# A minibinder against a Lactobacillus HTH crp-type domain-containing protein

The target was an HTH crp-type domain-containing protein from Lactobacillus.

Target sequence: MISKIVTSIPVTYDTFHKPGLNMIQCLILQLINTYDDGIGTEVSNKVIANFFSISTRTVSRSISKLEKLKYISTIYDRNKAIRIIHVLEEE

Starting binder: QEYFLPSLGTLIIEPDPKENINRFFDEKGNEITDKALKNYPKEVQKLILSIRDGIKKQQEIDSSDEYEKENQ

All structures and effects on binding were computed rather than measured, and may be mistaken.

## The binder's loop and strands

The first mutant, L8→R + S50→E, ranked about the same as the starting sequence and was set aside. In the binder's loop, L8 had rested against target Y13, which arginine only grazed. In its second helix, E50 gained a hydrogen bond to target H17, while neighbouring I51 lost target M23. Gains and losses may have cancelled.

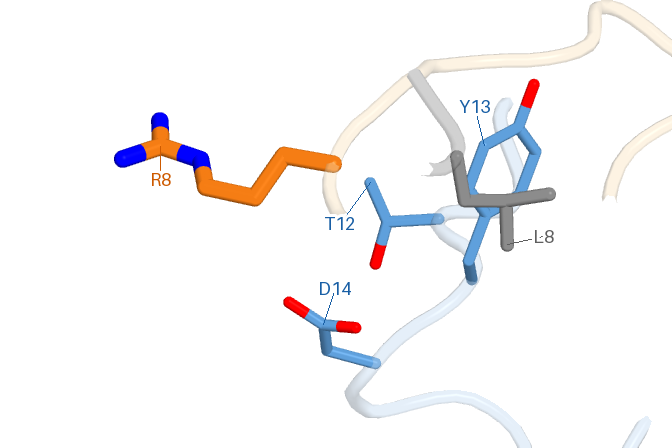
L8→R beside target T12, Y13 and D14, with the old side chain gray, the new one orange and the target's residues blue. In every panel, a dashed line is a polar contact in that particular model; the text goes by what most predictions agree on, which may be fewer bonds.

L11→F + Q59→R ranked worse. In the binder's first strand, F11 kept the backbone hydrogen bond to target V11, and in the second helix R59 still bonded to the backbone of target F52 and S53. Binder N20 slipped off target S53, but the contacts gave no clear explanation.

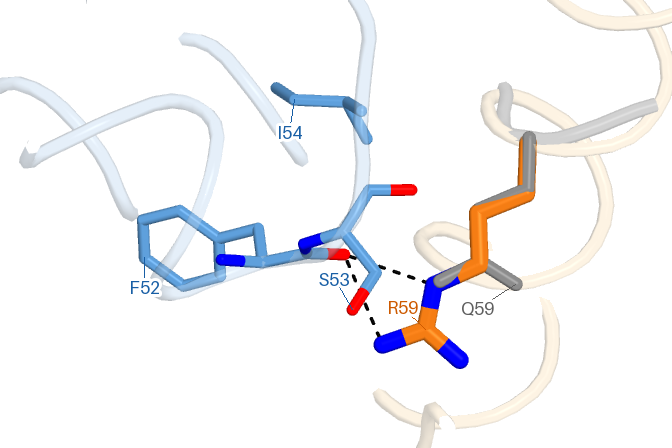
Q59→R with target F52, S53 and I54.

N20→R + K57→R was predicted to bind more tightly and became the parent sequence. In the binder's second strand, N20 had simply leaned on target S53; the longer arginine also donated a hydrogen bond to its backbone. Helical position 57 made no lasting contact either way. The new bond was a plausible cause, although the replacements were not tested separately.

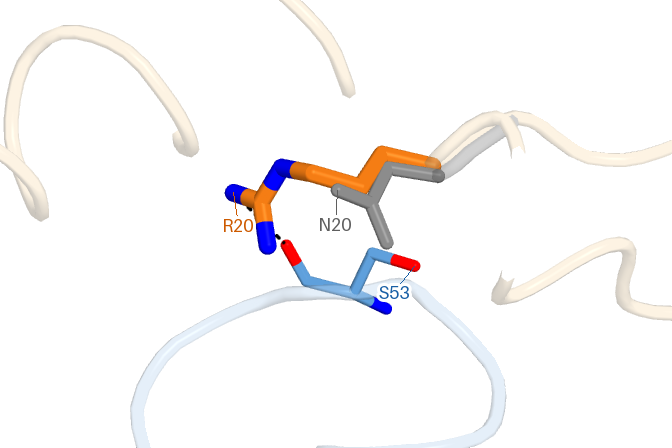
N20→R with target S53.

The mutant L11→D + E43→D ranked far worse. The backbone bond from position 11 to target V11 vanished, the binder shifted, and its T10 and I12 left target P10. Helical position 43 had no stable contact before or after. Aspartate is a poor strand former and may have undone the pairing between the chains.

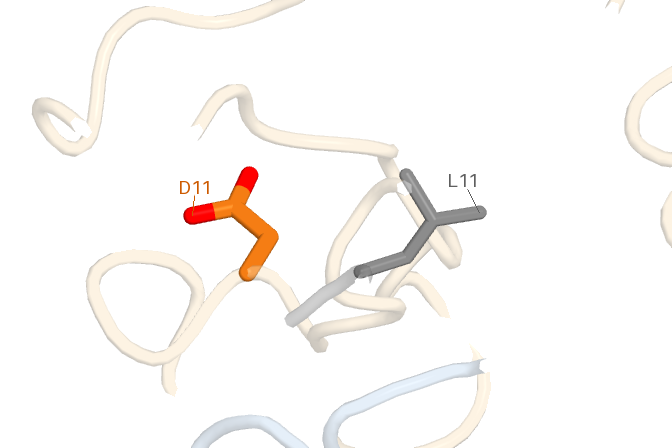
L11→D, with the old binder overlaid on the new pose and no target residue near enough to draw.

## The second helix

With R20→D + I51→Y, the model made binding much less likely. D20 lost the bond to target S53 and scarcely reached it. Binder I51 had nestled against target F16 and M23, whereas tyrosine lay against target L27 and F52, suggesting that the ring did not fit the original hydrophobic site. A new salt bridge from binder D65 to target R61 did not compensate.

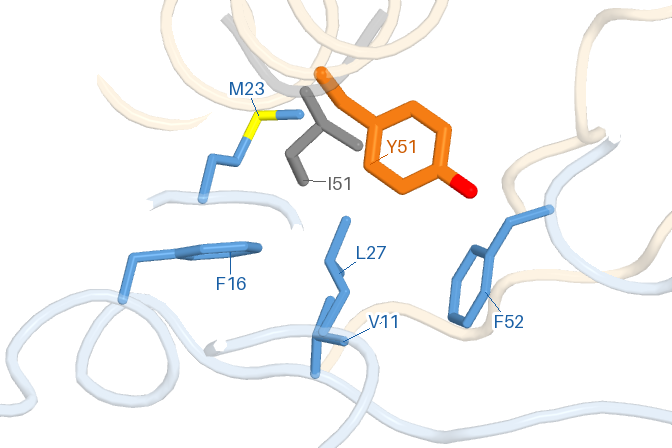
I51→Y among target V11, F16, M23, L27 and F52.

E43→S + E68→F left the ranking essentially unchanged and was not kept. Neither helical position engaged the target consistently, so the added aromatic ring apparently had nothing to pack against.

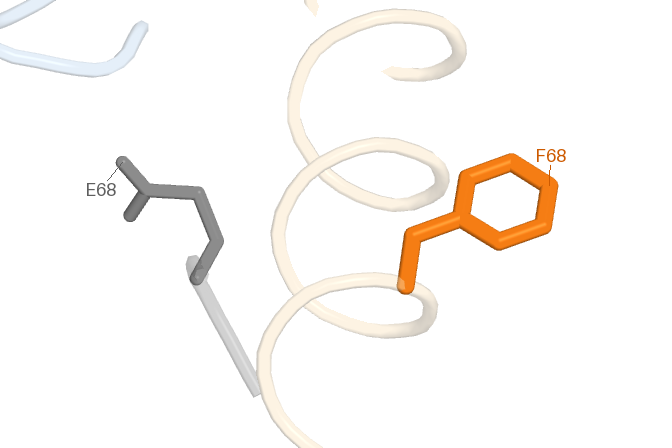
E68→F, with the old binder overlaid on the new pose and no target residue within drawing range.

R20→H + I51→Y was predicted to bind far more weakly. Histidine also failed to bond to target S53, and Y51 again traded target F16 and M23 for L27 and F52. A negative charge at position 20 was thus not needed for the decline, but both tyrosine mutants lacked R20, leaving the blame unresolved.

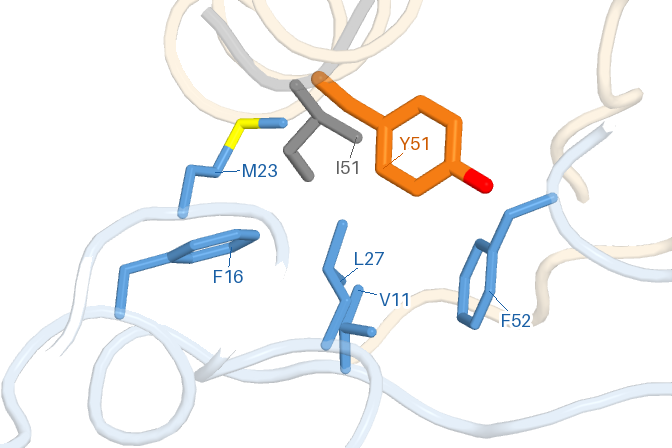
I51→Y, in the mutant carrying H20, with target V11, F16, M23, L27 and F52.

S50→Y + Q58→G also ranked far below the parent sequence. Y50 packed against target M23, which serine had only brushed. Binder Q58, however, had covered target I54 and T58 and hydrogen-bonded to the latter, and glycine gave up nearly all of this. Glycine also tends to destabilize helices, which may have added to the cost.

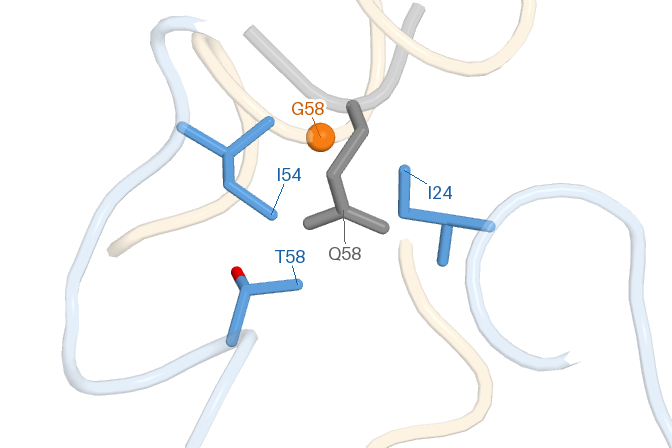
Q58→G with target I24, I54 and T58.

## The paired strand and the neighbouring helix

For I12→V + P15→L, both in the first strand, predicted binding was much weaker. The shorter V12 loosened the contact with target P10. L15 stayed on target F51 and, having the amide hydrogen that proline lacks, added a backbone bond to target T7. Yet binder R20 and Q59 lost their bonds to the backbone of target S53, although R20's own backbone now bonded to that residue. Proline may have helped position this region.

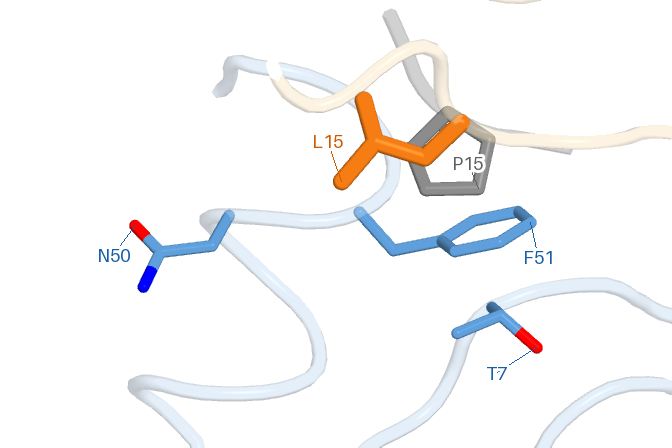
P15→L with target T7, N50 and F51.

E43→V + Q58→V ranked level with the parent sequence, which was retained. Position 43 remained out of contact. V58 could not hydrogen-bond to target T58, but kept the packing on target I54 and T58 and reached I24. Set beside the glycine mutant, this suggested that covering the patch mattered more than the polar bond.

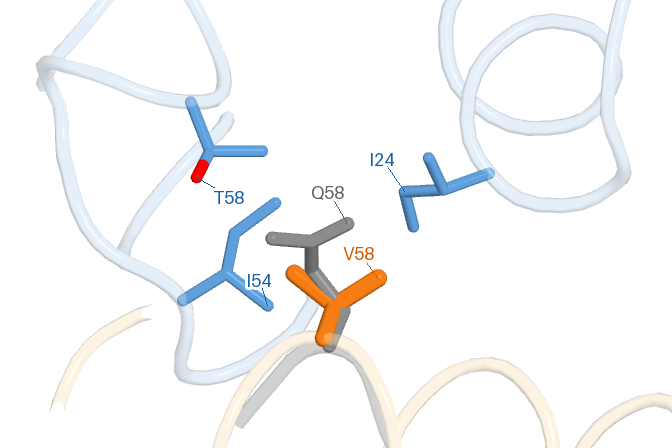
Q58→V with target I24, I54 and T58.

L11→N + I12→L was much less likely to bind, by the model. Both positions lost hold of the target, the pose moved, and even binder I13 lost its backbone bond to target I9. Asparagine, like aspartate, favors strands poorly, and leucine lacks isoleucine's strand-favoring β-branch, so either could have weakened the pairing.

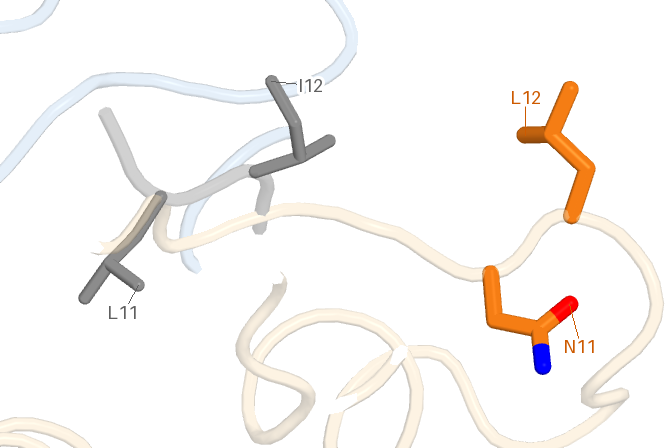
L11→N + I12→L, with the old binder overlaid on the new pose and no target residue close enough to show.

A worse ranking followed I13→F + L47→E. F13 preserved the backbone bond to target I9 and spread its packing from target V11 and F51 to I9 and F52. In the helix, glutamate abandoned the hydrophobic contact of L47 with target F16, while binder R20 and N22 lost their bonds to the backbone of target S53 and F51. Crowding by the ring or loss of the leucine could have been responsible.

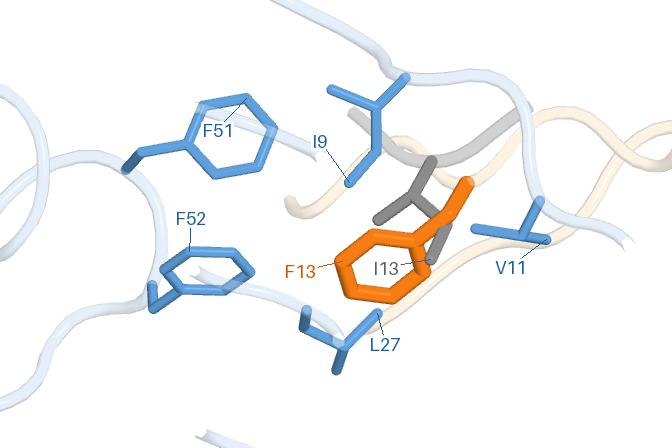
I13→F among target I9, V11, L27, F51 and F52.

L11→W + E68→H was predicted to bind more weakly. Tryptophan kept the backbone bond to target V11 and added packing there, while position 68 stayed clear of the target. Binder Q59 lost its bond to the backbone of target S53. As with phenylalanine, a ring at position 11 preserved the pairing in a mutant that ranked worse, for no evident reason.

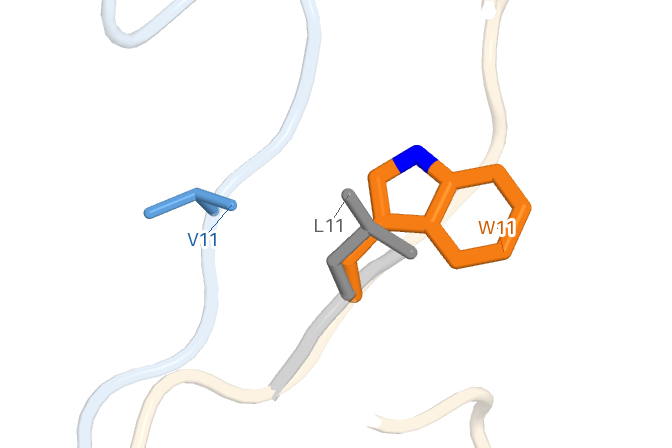
L11→W with target V11.

## The margins of strand and helix

E14→V + G54→A ranked better and became the parent sequence. In the first strand, E14 had packed against target S8, whereas valine only skimmed target T7 and S8. In the helix, G54 had hardly reached target M23; alanine's methyl group settled against M23 and I24, and binder S50 closed onto M23 too. Binder I55 lost target L27, and Q59 its bond to target F52. Filling a small hydrophobic gap may have helped, as may valine's preference for strands and alanine's for helices, but neither replacement was tested alone.

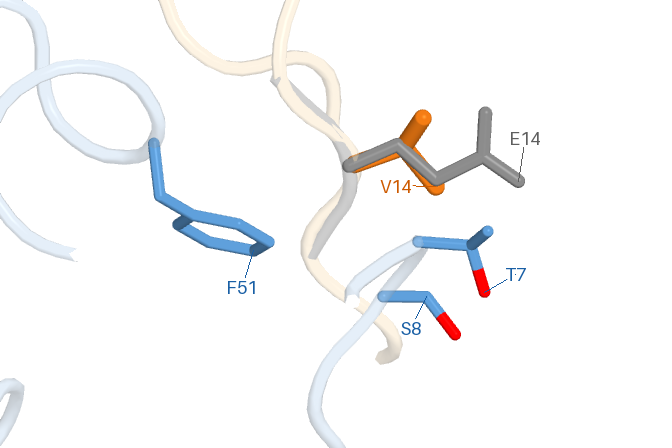
E14→V with target T7, S8 and F51.

Y3→G + I21→S made no appreciable difference to predicted binding and was not adopted. Loop position 3 had no persistent contact, and position 21 in the second strand merely grazed target S53 with either side chain.

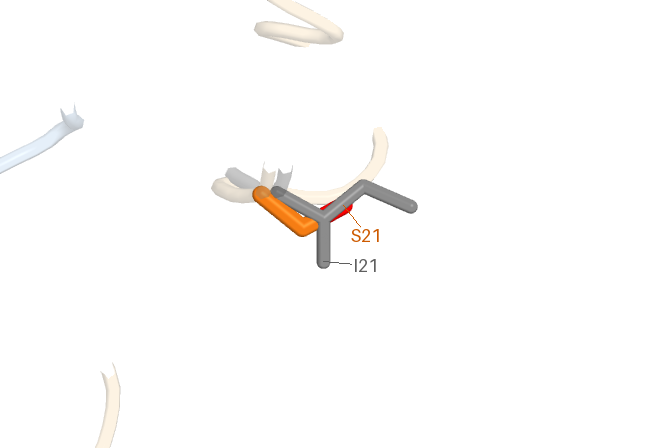
I21→S, with no target residue near enough to draw.

Y3→G + K56→R likewise ranked alongside the parent sequence without displacing it. Neither position held the target before or after, and the helical replacement conserved a positive charge.

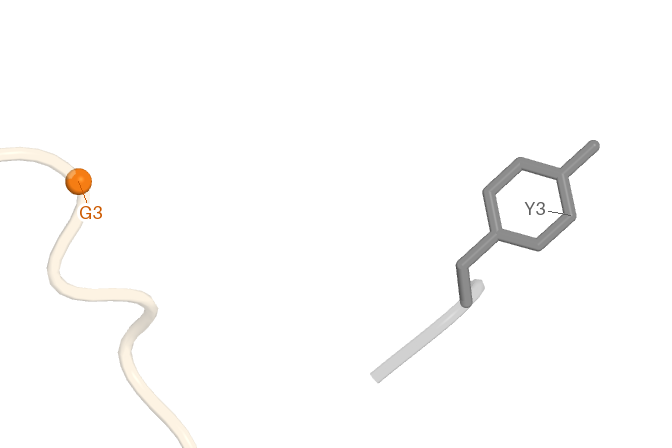
Y3→G, with the old binder overlaid on the new pose and no target residue within drawing range.

P15→V + R20→Y ranked far worse. Like leucine, V15 kept target F51 and gained a backbone bond to target T7. Y20 lay against target S53 without arginine's hydrogen bond, and binder Q59 lost its bond there as well. Extra packing by binder I55 did not offset the changes, and both mutants lacking P15 had now disturbed the bonds to target S53.

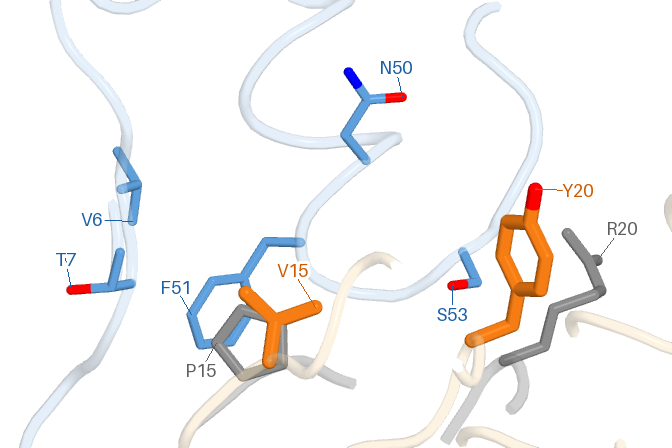
P15→V + R20→Y with target V6, T7, N50, F51 and S53.

## The interface as a whole

The best design carried E14→V + N20→R + G54→A + K57→R. It ranked better than the starting sequence, with a confidently predicted interface.

Final binder: QEYFLPSLGTLIIVPDPKERINRFFDEKGNEITDKALKNYPKEVQKLILSIRDAIKRQQEIDSSDEYEKENQ

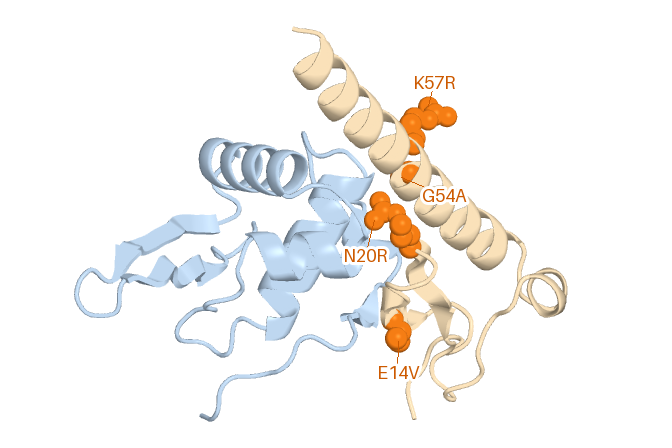
The final complex, with the target pale blue, the binder pale orange and the side chains that differ from the start as orange spheres.

The predictions favored a hydrophobic binder strand, L11, I12 and I13, paired with target I9 to V11, with P15 resting on target F51. They favored hydrogen-bond donors facing the target's backbone: binder R20 and Q59 at target S53, and binder N22 at target F51.

Along the helix, they favored aliphatic L47 and I51 at target F16 and M23, a small A54 against target M23 and I24, and glutamine or valine at position 58 to cover target I54 and T58. Binder D62 bonded to target S55 and T58, and binder D65 paired with target R61, though neither was varied. Binder positions 3, 21, 43, 56 and 68 appeared tolerant.

Because replacements came in pairs, the cautions remained provisional. The predictions argued against aspartate, asparagine or aromatic rings at binder position 11, larger rings at 13 and 51, glutamate at 47, glycine at 58, and giving up P15 or R20.